The starting design is an 84-residue minibinder that lays its first and fourth helices against the target, an ACT domain-containing protein from Bacteria candidate phyla.

Target sequence: MSSTKEFRISLPNQPGQLVRVCEALSQRNVNIRTIAGIAGTNRLAMVTDQEDPTKEVLQKLGLSFEEVELLTVRLVDKPGTLAGFARKLADANINIESIYRLGVTADGVEVAFTVSDIDKAKPVLGL

Starting design: SSLFFEAGSFTMYFIDGILRSVENLMTPDERTRFRAALENEDKEELEAITSEALERARRSPMDGSERFIAVSILEVLLYMIRKQ

The predicted pose of the binder on its target:
Amino acid sequence: MSSTKEFRISLPNQPGQLVRVCEALSQRNVNIRTIAGIAGTNRLAMVTDQEDPTKEVLQKLGLSFEEVELLTVRLVDKPGTLAGFARKLADANINIESIYRLGVTADGVEVAFTVSDIDKAKPVLGL
Amino acid sequence: SSLFFEAGSFTMYFIDGILRSVENLMTPDERTRFRAALENEDKEELEAITSEALERARRSPMDGSERFIAVSILEVLLYMIRKQ
């Protein structure tokens, strides 16, 4: 089951803290789809394949985190499609805060992303 | 972790996020070698590159917040490589 959340996690400034998270997720059979640092902070963005177990792990470890709605679209897998997608949001004054290519199938590329204004972004994208 | 088992088109984008987070701690050559090693499922090469980057990150004079996140991400990357 795919997560509908990007988790923005604040780590205590101590060694091995992110490994502790990953070990706990592994014990719950949760796969991490992506991780990225958030510039200038002790925070990181994480997307997993199971949002409820991820939340439970973070809560049990006592970590501060924010849940941000992750939007998903399937795009035709050809040059320029992602750029055209990004242009559509930019024309509507919507910033993409994060974006991930989660997989490629026969039906296209699965792209997941977060935006500055989700209520505005959904109508623009027909979601 | 399913990092290696999801190594098709999906892994390239995951690794892009990782490499951007730690790009100052890997040389352009190391980043290229890492992508090739990932495509070839070369665990020893992945581990070697990641271990060297981690040790370099621990001694880096960069800002403490940036160093901590870079070290944390490299620790996880190394953990995932070794687990596979």
């Amino acid at each position: 089951m795919s997560s509908t959340k990007e988790f923005r996690i604040s780590l205590p400034n101590q060694p091995g803290q992110l490994v502790r998270v990953c070990e706990a997720l592994s014990q719950r059979n949760v796969n991490i789809r992506t991780i990225a640092g958030i510039a200038g902070t002790n925070r990181l963005a994480m997307v997993t394949d199971q949002e409820d177990p991820t939340k439970e792990v973070l809560q049990k470890l006592g970590l501060s985190f924010e849940e941000v709605e992750l939007l998903t679209v399937r795009l035709v897998d050809k040059p320029g499609t992602l750029a055209g997608f990004a242009r559509k949001l930019a024309d509507a004054n919507i910033n993409i805060e994060s974006i991930y290519r989660l997989g490629v199938t026969a039906d296209g590329v699965e792209v997941a992303f977060t935006v500055s204004d989700i209520d505005k972004a959904k109508p623009v994208l027909g979601l | 972790s399913s990092l290696f088992f999801e190594a098709g088109s999906f892994t390239m984008y995951f690794i892009d996020g990782i490499l951007r987070s730690v790009e100052n701690l890997m040389t352009p050559d190391e980043r290229t070698r890492f992508r090739a090693a990932l495509e070839n499922e070369d665990k020893e090469e992945l581990e070697a590159i990641t271990s060297e980057a981690l040790e370099r990150a621990r001694r880096s004079p960069m800002d403490g917040s940036e160093r901590f996140i870079a070290v944390s991400i490299l620790e996880v990357l190394l953990y995932m490589i070794r687990k596979q």

All structures and binding outcomes here come from computation, and none has been measured.

Along the binder's fourth helix, Ser65 meets target Thr41, Phe68 covers the target loop from Leu11 to Gln14, and Ile69 lies against target Asn42 and Arg43. Binder Ser72, Ile73, Val76 and Tyr79 face a largely nonpolar patch made of target Leu18, Val19, Cys22 and Ile35, with Glu23 at its edge. Binder Glu75 hydrogen-bonds to the backbone of target Gly16, and binder Lys83 to target Ser26.

On the first helix, Phe10 rests on target Leu102 and Gly103, Phe14 rests on target Arg33 and Thr34, and Ser21 hydrogen-bonds to the backbone of target Gly37.

Every substitution is made in the binder and judged against the working design, the best one so far.

## Design 1

What happens on changing phenylalanine 10 to glutamine and valine 76 to isoleucine?

Result: Predicted binding is far weaker. Glutamine removes the ring that lay on target Leu102 and Gly103, while isoleucine adds a carbon where valine already met target Leu18, Val19 and Cys22. Lost nonpolar contact or crowding could be responsible, but the model cannot place this binder reliably, and the two effects cannot be separated.

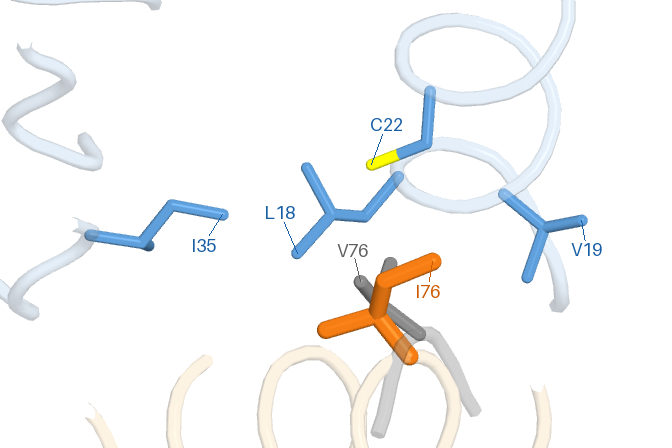
Valine 76 to isoleucine near target Leu18, Val19, Cys22 and Ile35, with the old side chain gray, the new one orange and target residues blue. Throughout, dashed lines are the polar contacts of just the one model drawn; the text follows the consensus of the predictions, so the two can differ.

## Design 2

How does the binder respond to tyrosine 13 to lysine with serine 65 to asparagine?

Result: Predicted binding is essentially unchanged, and neither substitution is kept. The binder shifts on the target. Tyr13 grazed target Arg101, whereas lysine brushes Arg33 and Leu102, and Asn65 meets target Thr41 just as serine did. Trading one marginal contact for another is consistent with a neutral outcome.

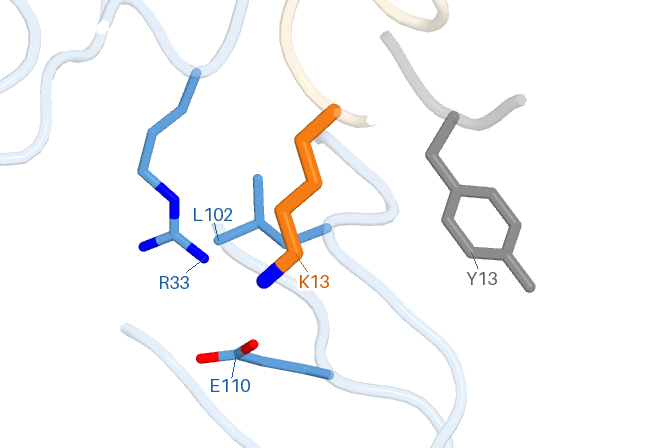
Tyrosine 13 to lysine near target Arg33, Leu102 and Glu110, with the old binder laid onto the new pose.

## Design 3

What is the effect of serine 72 to tryptophan?

Result: The substitution is predicted to be damaging. The small serine sat against target Leu18, and with tryptophan no dependable pose emerges. Although an indole ring can pair well with leucine, there is probably too little room for it here.

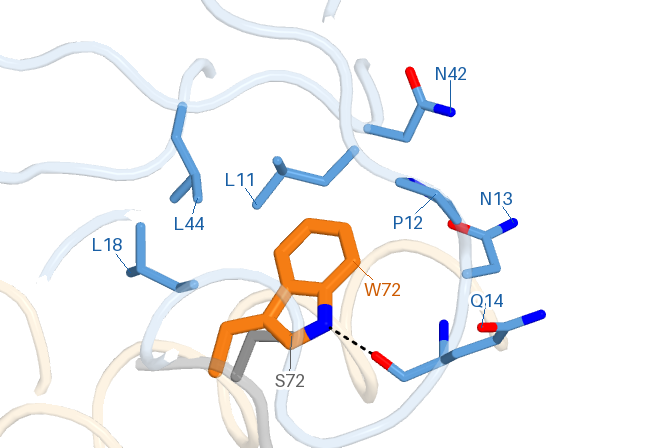
Serine 72 to tryptophan among target Leu11, Pro12, Asn13, Gln14, Leu18, Asn42 and Leu44.

## Design 4

What follows from tyrosine 13 to leucine and phenylalanine 68 to tyrosine?

Result: This design is less likely to bind, by the model, and its placement is uncertain. Tyr13 only grazed target Arg101, while Phe68 covered the target loop from Leu11 to Gln14. An added hydroxyl might be hard to accommodate against that loop, though the leucine could also contribute.

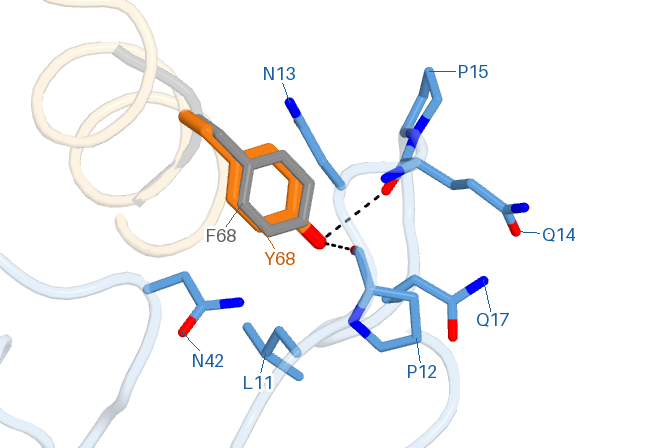
Phenylalanine 68 to tyrosine beside target Leu11 through Pro15, Gln17 and Asn42.

## Design 5

How does lysine 83 to phenylalanine fare?

Result: Predicted binding weakens. Lysine hydrogen-bonded to target Ser26, which a phenylalanine side chain cannot do. The model gives no trustworthy new pose, but the loss suggests that this end of the helix benefits from a polar partner for the serine.

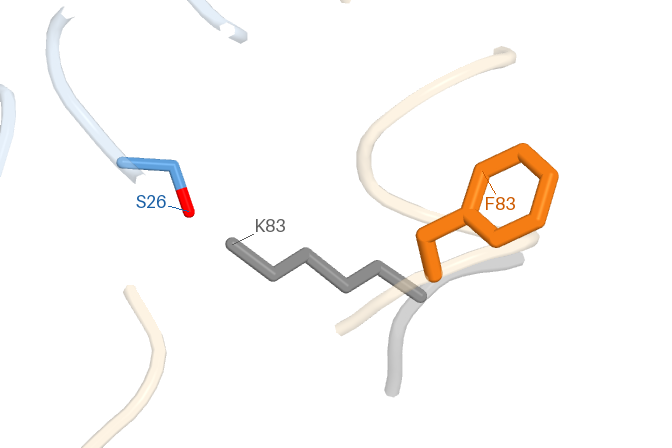
Lysine 83 to phenylalanine near target Ser26.

## Design 6

What do phenylalanine 68 to asparagine and serine 72 to valine do together?

Result: The pair is predicted to be severely damaging, and the binder has no well-defined position. Asparagine offers the target's Leu11 to Gln14 loop much less surface than the ring did. Valine brings a branched side chain to the spot where serine met target Leu18. Either or both may spoil the fit.

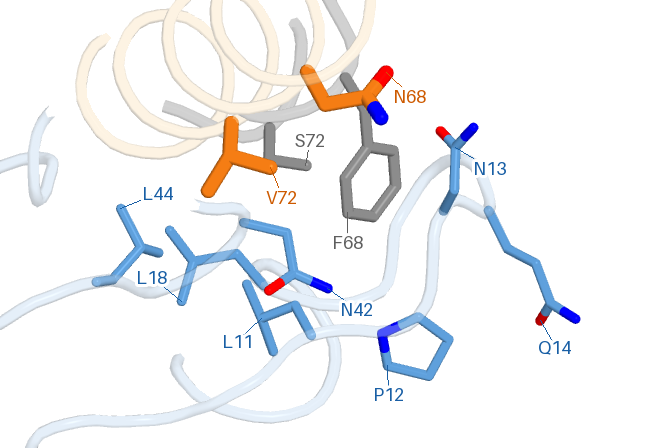
Phenylalanine 68 to asparagine and serine 72 to valine, with target Leu11 through Gln14, Leu18, Asn42 and Leu44.

## Design 7

What does the model make of valine 76 to tryptophan?

Result: It predicts weaker binding. Valine nestled against target Leu18, Val19 and Cys22, and the tryptophan design cannot be positioned with confidence. Both side chains are hydrophobic, so size is the likelier problem, a reading compatible with the isoleucine in design 1.

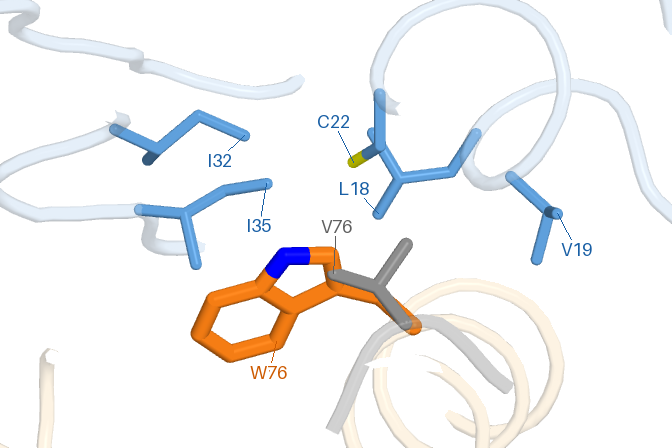
Valine 76 to tryptophan near target Leu18, Val19, Cys22, Ile32 and Ile35.

## Design 8

What comes of serine 1 to arginine with phenylalanine 68 to alanine?

Result: By the model, the binder is less likely to bind, and its pose is unresolved. Ser1 made only glancing contact with target Ser26, whereas alanine removes the whole ring from the target loop around Pro12 and Asn13. Position 68 is the more natural suspect, although it has never been changed alone.

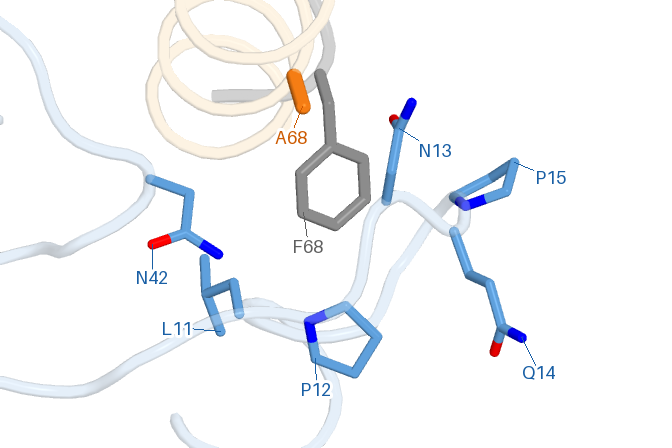
Phenylalanine 68 to alanine beside target Leu11 through Pro15 and Asn42.

## Design 9

What if the substitutions are serine 21 to alanine and glutamate 75 to serine?

Result: Together they are predicted to be damaging. Alanine lacks the hydroxyl that bonded to the backbone of target Gly37, and serine is probably too short to replace glutamate's bond to the backbone of target Gly16. With no reliable pose, it is unclear which matters more.

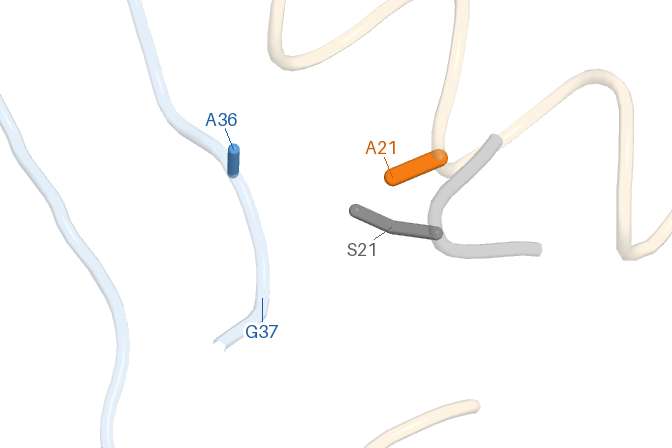
Serine 21 to alanine near target Ala36 and Gly37, with the variant laid onto the earlier design's pose.

## Design 10

How do arginine 20 to proline and serine 65 to asparagine affect the binder?

Result: Predicted binding is stronger, and this becomes the working design. Asn65 lies against target Asn42, where serine met Thr41, and binder Phe10 now rests on target Asn31. Position 20 has no lasting target contact before or after. Proline may reshape the first helix, but that is conjecture, and Asn65 brought no gain with a different partner in design 2. Neither substitution can take sole credit.

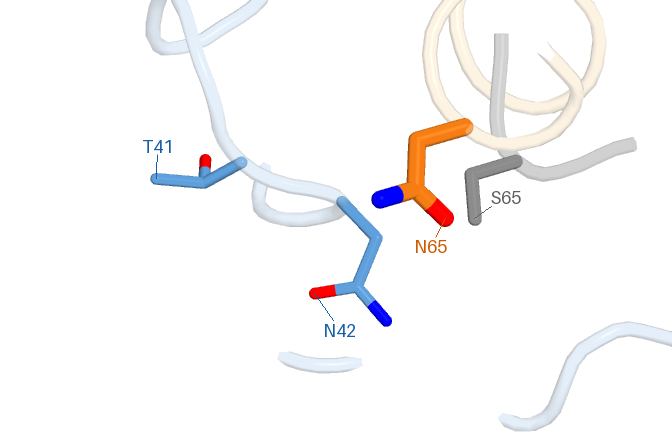
Serine 65 to asparagine near target Thr41 and Asn42.

## Design 11

What is the outcome of phenylalanine 10 to alanine with isoleucine 73 to proline?

Result: The design is far less likely to bind, by the model, which finds no convincing placement. Alanine gives up the ring that met target Asn31. Proline replaces a side chain that lay against target Leu44, and because it lacks a backbone NH, it may also distort the helix carrying most of the interface.

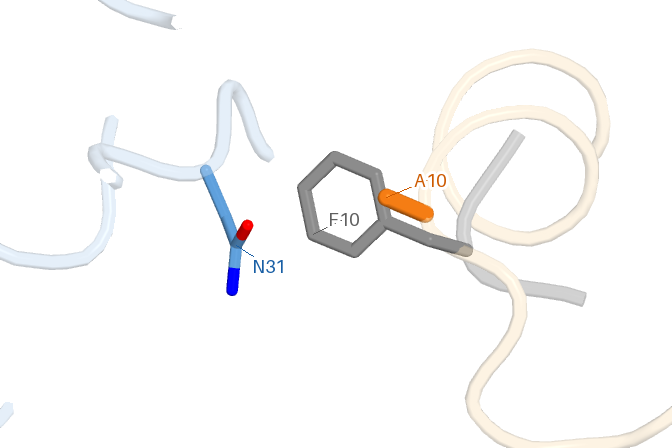
Phenylalanine 10 to alanine near target Asn31, with the variant laid onto the earlier design's pose.

## Design 12

What happens with phenylalanine 10 to glutamine and phenylalanine 14 to methionine?

Result: The pair is predicted to be advantageous, and both join the working design. Gln10 keeps the contact with target Asn31 and adds a hydrogen bond, as one amide can with another. Met14 lies on target Asn31 and Ile32, where phenylalanine lay on Ile32 and Ile35. Binder Ile73 gains contact with target Ile35 and Ala36, and binder Met80 with target Ile32.

The slimmer methionine may let the fourth helix settle closer, though the credit cannot be divided. Gln10 also appeared in design 1, but with Ile76 and in a binder whose position 10 had faced a different part of the target.

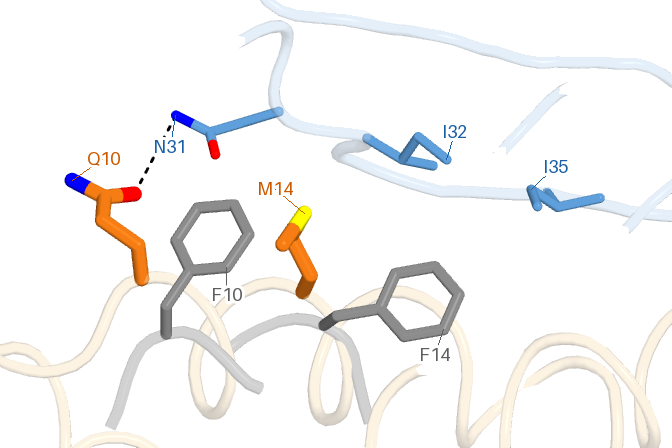
Phenylalanine 14 to methionine and phenylalanine 10 to glutamine, with target Asn31, Ile32 and Ile35.

## Design 13

How does the working design take glutamate 75 to proline and lysine 83 to arginine?

Result: Predicted binding falls sharply, and the pose becomes uncertain. Proline cannot make glutamate's hydrogen bond to the backbone of target Gly16, and it may kink the helix. Arginine could in principle still bond to target Ser26 as lysine did, so proline is the likelier cause, though untested alone.

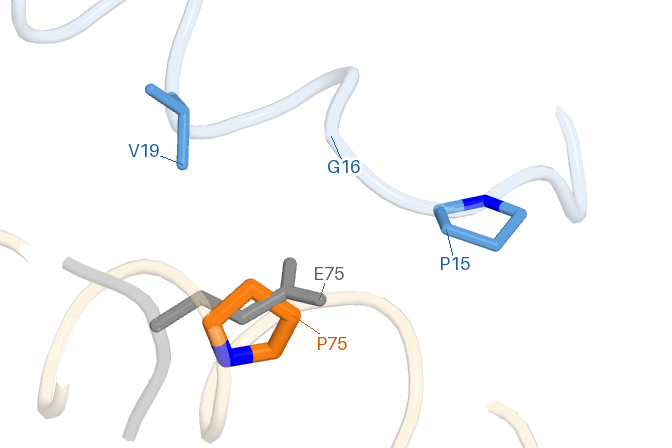
Glutamate 75 to proline near target Pro15, Gly16 and Val19.

## Design 14

What results from isoleucine 73 to phenylalanine and glutamate 75 to tyrosine?

Result: These substitutions are predicted to be highly damaging. Isoleucine fitted against target Ile35, Ala36 and Leu44, where a rigid ring may be too bulky. Tyrosine removes the carboxylate that bonded to the backbone of target Gly16. No credible pose is available to distinguish these explanations.

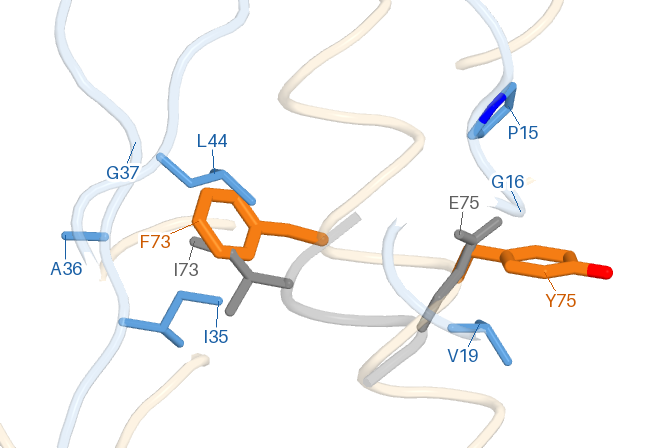
Isoleucine 73 to phenylalanine and glutamate 75 to tyrosine, with target Pro15, Gly16, Val19, Ile35, Ala36, Gly37 and Leu44.

## Design 15

How do methionine 14 to arginine and isoleucine 73 to histidine fare?

Result: Predicted binding is much weaker. Arg14 only skims target Ile32, where methionine lay firmly on Asn31 and Ile32. His73 brushes target Ile35, Ala36, Gly37 and Leu44 without isoleucine's close fit, and binder Met80 loses its contact with target Ile32. Charged or polar groups appear poorly matched to this mostly nonpolar surface.

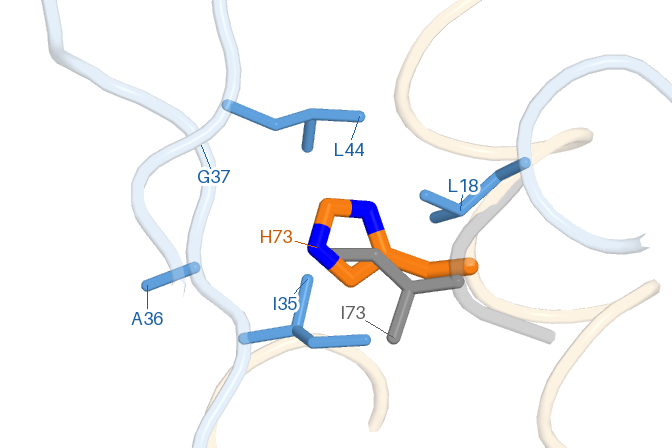
Isoleucine 73 to histidine near target Leu18, Ile35, Ala36, Gly37 and Leu44.

## Design 16

What does tyrosine 13 to lysine do by itself?

Result: The binder is more likely to bind, by the model, and Lys13 enters the working design. Neither side chain keeps a consistent contact with the target, so the contacts do not explain the gain. The same substitution was part of the neutral design 2, so its benefit may depend on the rest of the sequence.

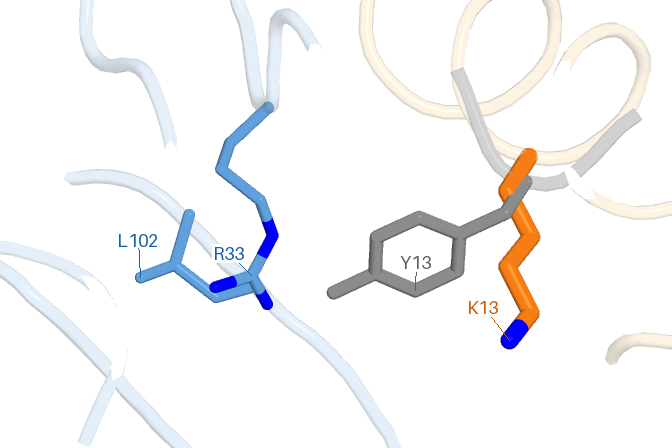
Tyrosine 13 to lysine with target Arg33 and Leu102.

## Design 17

What is the effect of glutamate 66 to aspartate with methionine 80 to phenylalanine?

Result: The pair is predicted to be tolerated, with no clear gain, and is not kept. Asp66 hydrogen-bonds to the backbone of target Gly40, where glutamate had no regular partner. Phe80 rests on target Cys22 and Ser26, whereas methionine only grazed Ile32. Binder Gln10, Lys13 and Ser21 also gain contacts with target Asn29, Asn31 and Ile35, respectively.

However, binder Gly17 loses its backbone hydrogen bond to target Thr34, binder Ile69 leaves target Leu44, and binder Ile73 leaves target Ala36. The gains and losses seem to cancel.

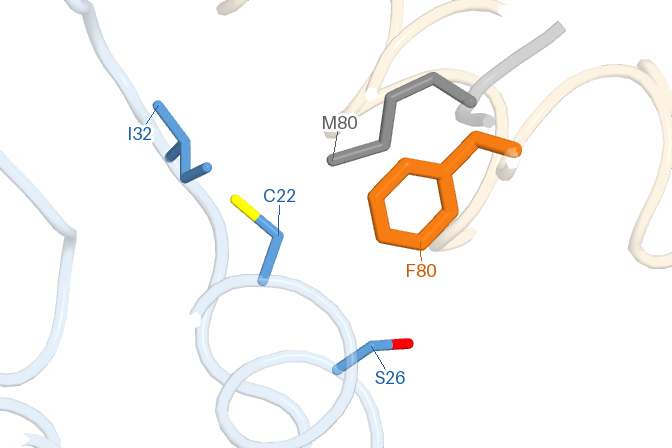
Methionine 80 to phenylalanine near target Cys22, Ser26 and Ile32.

## The final design

Design 16 is the best overall, with a confidently modelled interface and far stronger predicted binding than the start. It carries Gln10, Lys13, Met14, Pro20 and Asn65.

Final sequence: SSLFFEAGSQTMKMIDGILPSVENLMTPDERTRFRAALENEDKEELEAITSEALERARRSPMDGNERFIAVSILEVLLYMIRKQ

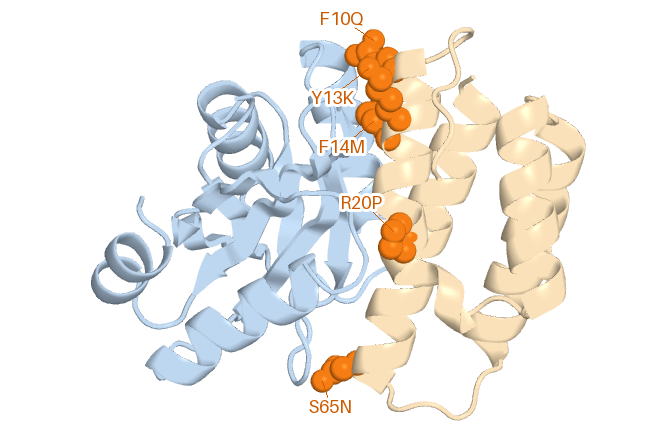
The whole final complex, with the target pale blue, the binder pale orange and the side chains that differ from the start as orange spheres.

## What the target wants

The predictions favor keeping the fourth helix much as it began. It presents an aromatic Phe68 to the target's Leu11 to Gln14 loop and a small Ser72 to target Leu18. Moderately sized aliphatic residues fill the nonpolar patch: Ile69 and Ile73 against target Leu44, Ile73 also against Ile35 and Ala36, and Val76 against Leu18, Val19 and Cys22. Binder Tyr79 covers target Val19 and Glu23. Polar side chains suit the margins, with Asn65 by target Asn42, Glu75 bonding to the backbone of target Gly16, and lysine preferred to phenylalanine at 83.

On the first helix, the model favors an amide at 10 for target Asn31 together with a flexible, nonpolar methionine at 14 for target Ile32. Binder Ile18 lies on target Ile35, Ser21 bonds to that residue's backbone, and the backbone of Gly17 bonds to target Thr34. Lys13 and Pro20 belong to the favored sequence without a clear interface role.

The predictions argue against tryptophan at 72 or 76. Less certainly, since the evidence comes from paired substitutions, they also disfavor replacing Phe68 or Glu75, putting proline in the fourth helix, and placing a ring at 73 or a charge at 14.